# Reading the interface between a minibinder and ATG12

The starting design is a 94-residue minibinder that rests two helices on its target and reaches another patch with its tail. That target is the ubiquitin-like protein ATG12 from Phaseolus. Every structure and binding effect described here is computed, and none is measured.

Target sequence: MSAESPSSVRKVVIHLRATGDAPILKQSKFKIAGTDKFAKVIDFLRRQLHRETLFVYVNSAFSPNPDELVIDLFNNFGFDGKLVVNYACSMAWG

Starting binder sequence: QFRRYRRRYRYYRRAIANPSPSQQRRIIRRLQRIIRRIYIRYRRLRRQNNPDAEEILYFIRLFARLLQRLQRQLGEEEEEEDDDEYVDFDDYLQ

Modelled complex:
Amino acid sequence: MSAESPSSVRKVVIHLRATGDAPILKQSKFKIAGTDKFAKVIDFLRRQLHRETLFVYVNSAFSPNPDELVIDLFNNFGFDGKLVVNYACSMAWG
Amino acid sequence: QFRRYRRRYRYYRRAIANPSPSQQRRIIRRLQRIIRRIYIRYRRLRRQNNPDAEEILYFIRLFARLLQRLQRQLGEEEEEEDDDEYVDFDDYLQ
């Protein structure tokens, strides 16, 4: 019940970037509440691409646990004021 | 000790300056493996509340920047820079 949320709900910027054969999303730049878990981003990507088998990673290299908070990922692995999240439809990096 | 990470970082920093095409793909895979291994170690140290976790995180960032630079050299798409295109994630999901 945050009826009147302050603008400082700790939203952070994420950029969703396609890799490999994954399609480029029409909307790829978002502000997301830092209190959200990474699973929310993964679920969004699965729905947008109509795929259950997506490979989602950060820094082009590792797949965060879905239970990590977005603010933690942003603070630890973000750069230039954003967290870049990579996704691919087929085979891992790896 | 972190001296090995620093030495490996310097090695790859030079290696990506002028790699041949076959070397580029090989270096990408090696950097990805390095970052993934360091992330696994980071997670273990963080669960143990080991202060080394912070320094490990620093090295993840260093190697990730090398990887991004090399991938940019391969002509990856640069995302546009939009000051006004950050859509609220929750609004978009609704």

The binder's helix 2 lies along the target loop from S60 to E68, while helix 3 meets the target's N59, N76, F77 and F79. In the tail, the binder's V87 and F89 form backbone hydrogen bonds with the target strand carrying K29 and K31, and helix 4 settles against the target's F30 and F44. Each candidate is built from and compared with the best design so far, called the parent sequence.

## The tail and helix 3

Is there any binding benefit from E85L with Y92I? The prediction shows no benefit and no harm. Loop position 85 only grazes the target with either side chain. In helix 4, isoleucine gives up the tyrosine's contact with the target's Q27 but still packs against F30 and F44, which suggests that a smaller hydrophobic group can serve here. The parent sequence stays.

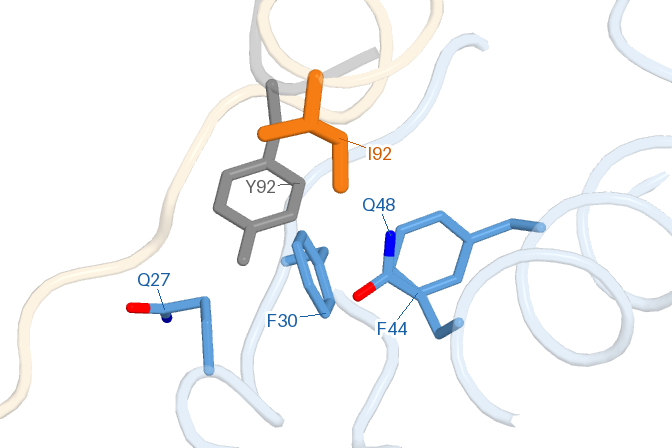
Y92I is shown near the target's Q27, F30, F44 and Q48, with the old side chain gray, the new one orange and target residues blue. Each close-up shows one of several predicted models, with close polar atoms joined by dashes; the text goes by what most predictions agree on, which may be fewer bonds.

With I60A and A64S in helix 3, would the binder hold the target more firmly? Yes, it is predicted to. Alanine at 60 still packs against the target's F77, while position 64 goes from packing on the target's N59 to brushing N59 and F77. In helix 2, R36 gains contact with the target's F62, and R43 forms a salt bridge with its D67, although the tail's L93 loses contact with the target's K40. Less bulk at 60 may let the helices seat better, but neither mutation is tested alone. Both enter the parent sequence.

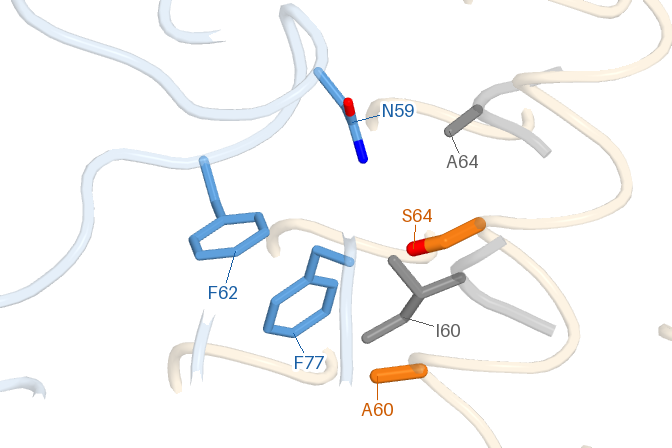
I60A and A64S are shown with the target's N59, F62 and F77.

Would you keep the R69I variant or drop it? Either way, predicted binding hardly shifts. Neither arginine nor isoleucine makes steady target contact from this helix 3 position, so the lost charge probably matters little. The parent sequence keeps arginine.

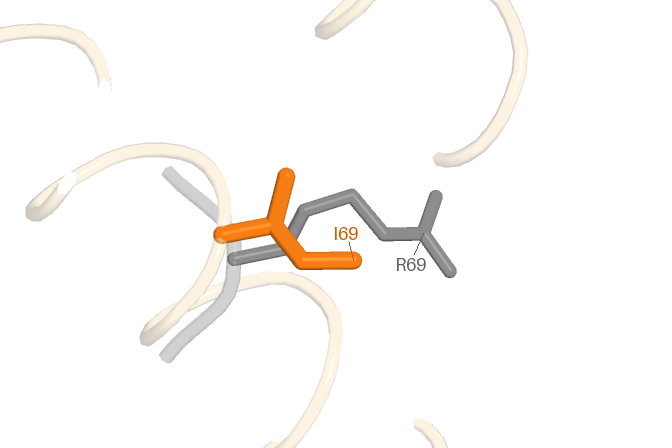
R69I is shown with no target residue close enough to draw.

## Helix 2 and the loops

Would the variant with I35L and E77D bind less well than the parent sequence? No, it is predicted to bind better. In helix 2, leucine retains isoleucine's packing on the target's A61 and F62 and also reaches N59, which now forms a hydrogen bond with the binder's S64. Loop position 77 loses a faint contact with the target's R17. Leucine branches farther from the backbone than isoleucine and suits a helix better, making it the likelier contributor, though the pairing leaves this unproven. Both mutations carry forward.

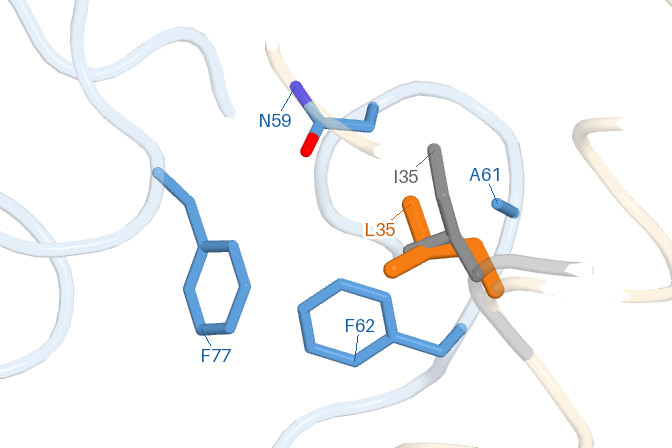
I35L is shown with the target's N59, A61, F62 and F77.

Does the N50D variant bind less or more avidly? About equally, in the model. This loop position has no steady target contact as either amide or acid. A salt bridge appears elsewhere, between the binder's E79 and the target's R17, without changing the outcome. N50D is left behind.

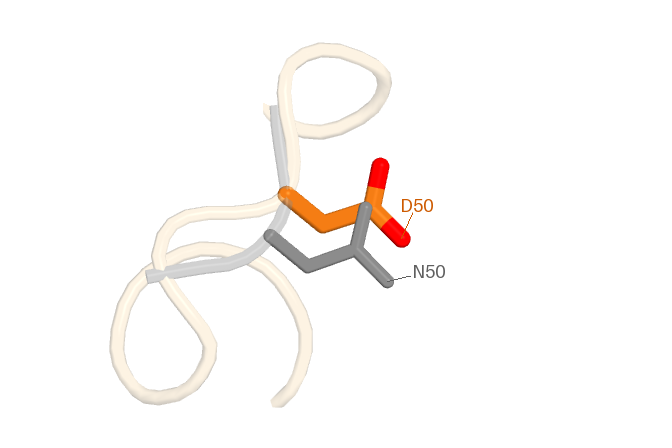
N50D is shown with no target residue near enough to appear.

## Helix 3 and its neighbours

Do R65K and D82E cost us anything in binding? No, predicted binding holds. In helix 3, R65 only skims the target's N75 and N76, and lysine makes no steady contact. In the loop, D82E loses a salt bridge to the target's K29, but the binder's D84 picks one up, perhaps compensating. The parent sequence is unchanged.

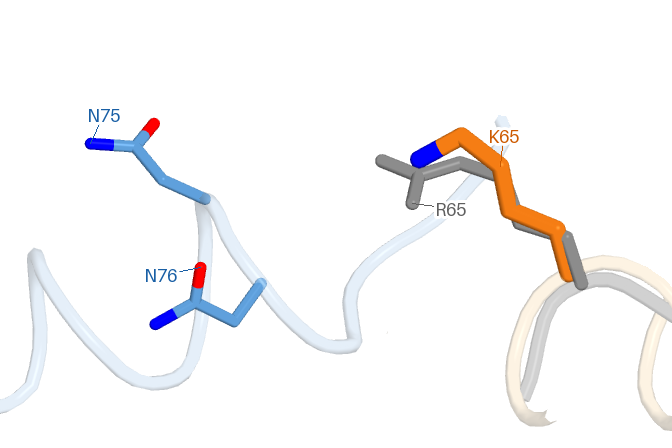
R65K is shown beside the target's N75 and N76.

Does R65Y bring any binding benefit? Yes, a predicted benefit. Where arginine skims the target's N75 and N76, tyrosine packs against its F79. The binder's R72 also gains packing on that ring, Q68 on the target's N59 and R36 on its W93, while the salt bridge from the binder's D82 disappears. This lone mutation earns the credit, plausibly because an aromatic ring offers phenylalanine a broad nonpolar surface that neither arginine nor lysine supplies from here. Y65 joins the parent sequence.

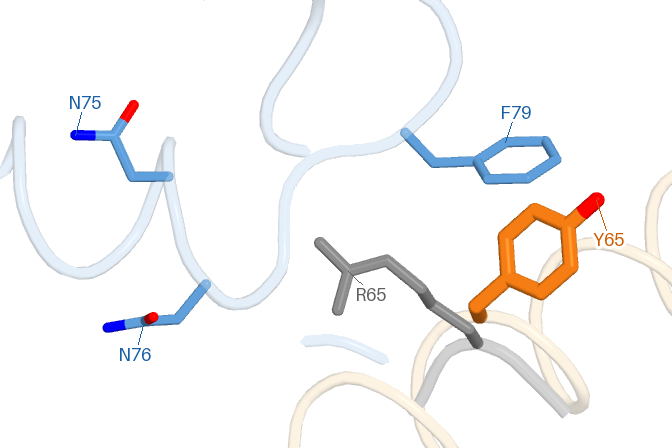
R65Y is shown with the target's N75, N76 and F79.

## Charged positions around the interface

Given R43Q and E85Q, would the binder grip more firmly? No, its predicted grip is about the same. In helix 2, R43 packs on the target's N65 and forms salt bridges with D67 and E68, whereas glutamine offers a hydrogen bond to E68. In the loop, Q85 grazes the target's Q27 and K29, where glutamate has no steady contact. The salt bridges seem dispensable, and neither mutation is adopted.

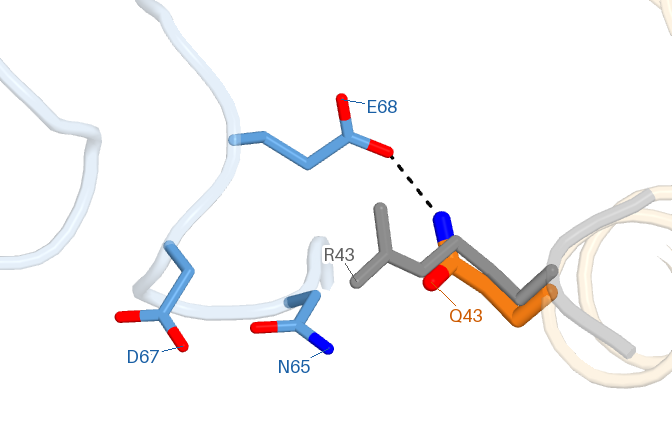
R43Q is shown with the target's N65, D67 and E68.

Is the variant with D77E and E80D one to keep or drop? Predicted binding gives little reason to choose. Neither loop position has steady target contact in the parent sequence. The longer E77 reaches a salt bridge with the target's R17, and D80 brushes its H15, K29 and K82. Charge pairs on a flexible loop often add little because water competes for them, which may apply here. The parent sequence stands.

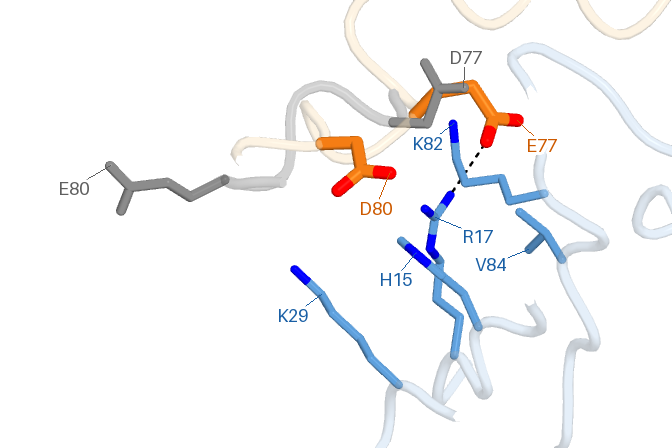
D77E and E80D are shown near the target's H15, R17, K29, K82 and V84, with the old binder laid onto the new pose.

Would E85Q alone bind less well than the parent sequence? No, it is expected to bind about as well. Glutamine again brushes the target's Q27 and K29, where glutamate has no lasting partner. With leucine also tolerated in an earlier pair, this loop position looks permissive. E85 remains.

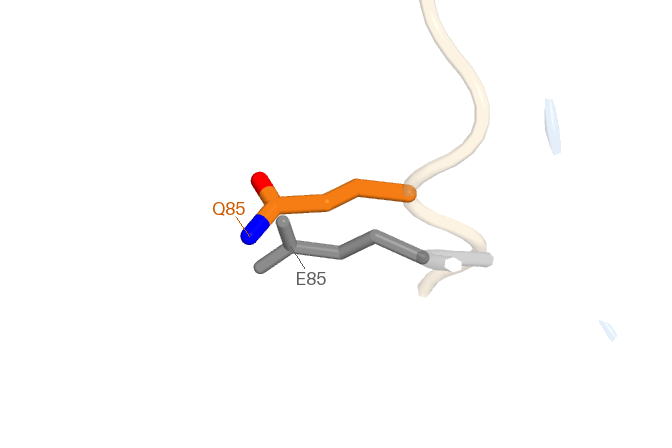
E85Q is shown with no target residue within drawing range.

Do R72F and D77Y make the binder less or more avid? It is computed to be about equally avid. In helix 3, phenylalanine keeps arginine's packing on the target's F79, shedding both a salt bridge to its D80 and an unfavorable closeness to its K82. Loop position 77, previously without a steady partner, now packs on F79 too, while the binder's L67 loses contact with the target's N59. With Y65 already present, extra rings may have little to add. Neither is carried forward.

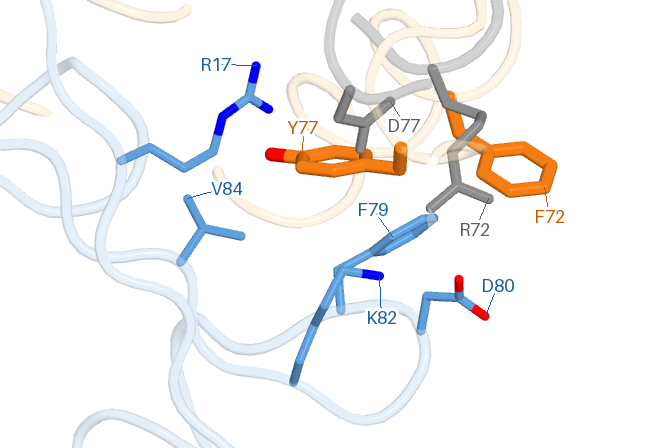
R72F and D77Y are shown with the target's R17, F79, D80, K82 and V84.

Does R43Q by itself cost any binding? No cost is predicted. The salt bridges to the target's D67 and E68 vanish, and this time glutamine merely brushes N65, while the binder's Y39 gains packing on the target's F77. Together with the earlier pair, this suggests that charge at 43 contributes little overall. The parent sequence retains R43.

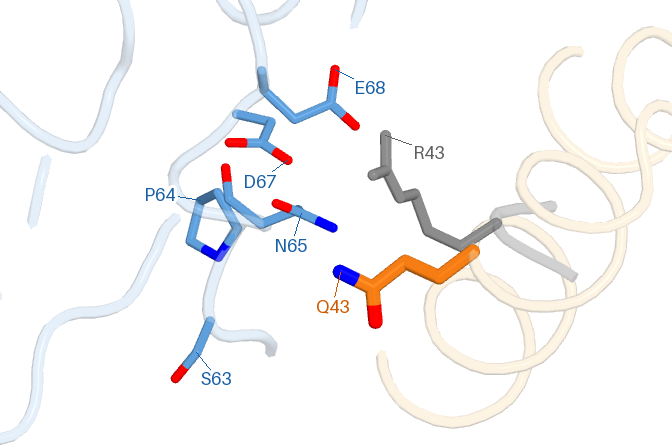
R43Q is shown beside the target's S63, P64, N65, D67 and E68.

Is any binding gained from D88E? The model finds neither gain nor harm. Aspartate in this tail loop forms a salt bridge with the target's K11. The longer glutamate keeps it and also pairs with and packs against the target's K31. These contacts alone do not explain the lack of improvement. D88 stays.

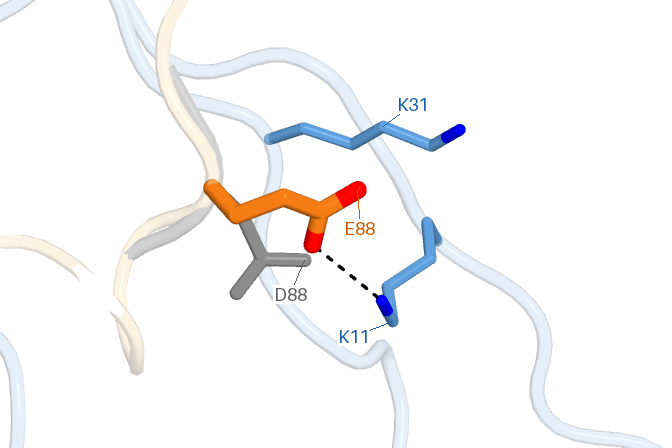
D88E is shown with the target's K11 and K31.

## Packing along the helices

Would L35I with A60L give a firmer hold? No, the predicted hold is far weaker. Position 35 keeps the target's F62 but loses N59 and A61, and the binder's L67 also loses N59. Leucine at 60 packs on the target's F77, as alanine does. Crowding at 60 could be displacing the helices, consistent with the earlier gain when isoleucine gives way to alanine, but the two mutations cannot be separated. Both are discarded.

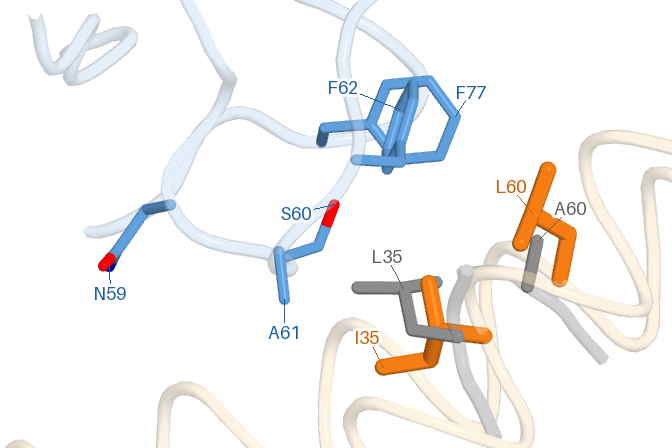
L35I and A60L are shown with the target's N59, S60, A61, F62 and F77.

Would you keep or drop the variant with R61E and L93Q? Drop it, as predicted binding suffers greatly. In helix 3, R61 packs on the target's N76, which glutamate scarcely reaches. In helix 4, L93 packs on the target's F44, while polar glutamine has no steady contact. The binder's L35 also loses the target's N59 and F62, suggesting a wider disturbance. Either mutation, or both, could be responsible.

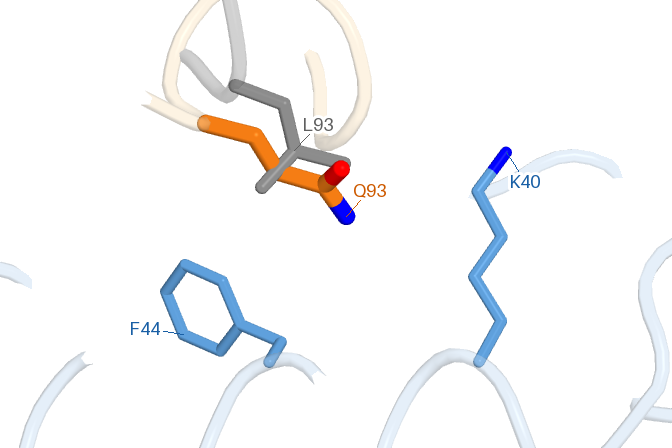
L93Q is shown with the target's K40 and F44.

Would the variant with L35A and E81D bind less well? Yes, it is predicted to. Leucine packs on the target's N59, A61 and F62, whereas alanine only grazes the latter two. Loop position 81 changes little, going from faint contact with the target's H15 and K29 to K29 alone. Lost packing at 35 is the likelier cause, though it is not isolated. The parent sequence is retained.

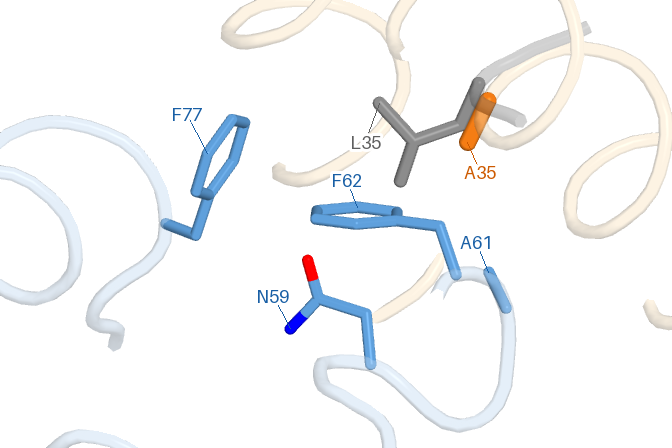
L35A is shown with the target's N59, A61, F62 and F77.

## What the target wants

The best design carries I35L, I60A, A64S, R65Y and E77D. It is predicted to bind far better than the starting design, with a confidently modelled interface.

Final binder sequence: QFRRYRRRYRYYRRAIANPSPSQQRRIIRRLQRILRRIYIRYRRLRRQNNPDAEEILYFARLFSYLLQRLQRQLGEDEEEEDDDEYVDFDDYLQ

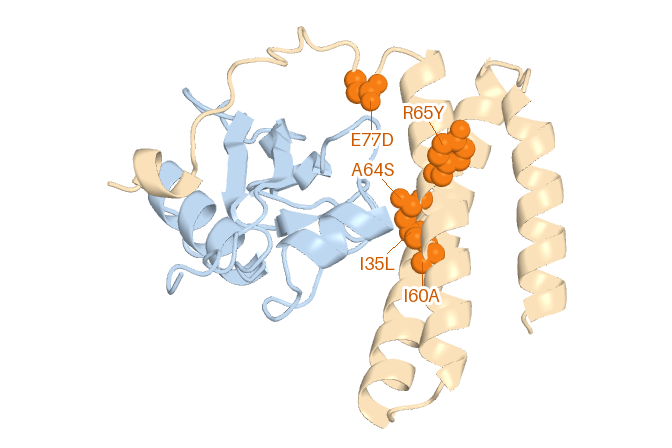
The final complex is shown with the target pale blue, the binder pale orange and side chains that differ from the start as orange spheres.

The predictions favor well-fitted packing. They point to leucine at binder position 35 against the target's N59, A61 and F62, and a small residue at 60 against its F77. Serine at 64 supplies a hydrogen bond to the target's N59, and tyrosine at 65 covers its F79. Only Y65 is supported by a mutation made alone.

The modelled interface also rests on the binder's Y39, Y86, V87 and F89, which are never varied, including the tail's backbone pairing with the target strand. The results support keeping R61 against the target's N76 and hydrophobic side chains at 92 and 93 against its F44.

The predictions argue against shrinking position 35, combining isoleucine there with bulk at 60, or pairing an acid at 61 with a polar residue at 93. Binder positions 43, 50, 69, 85 and 88 tolerate the changes tried, and extra salt bridges from the loops bring no predicted gain.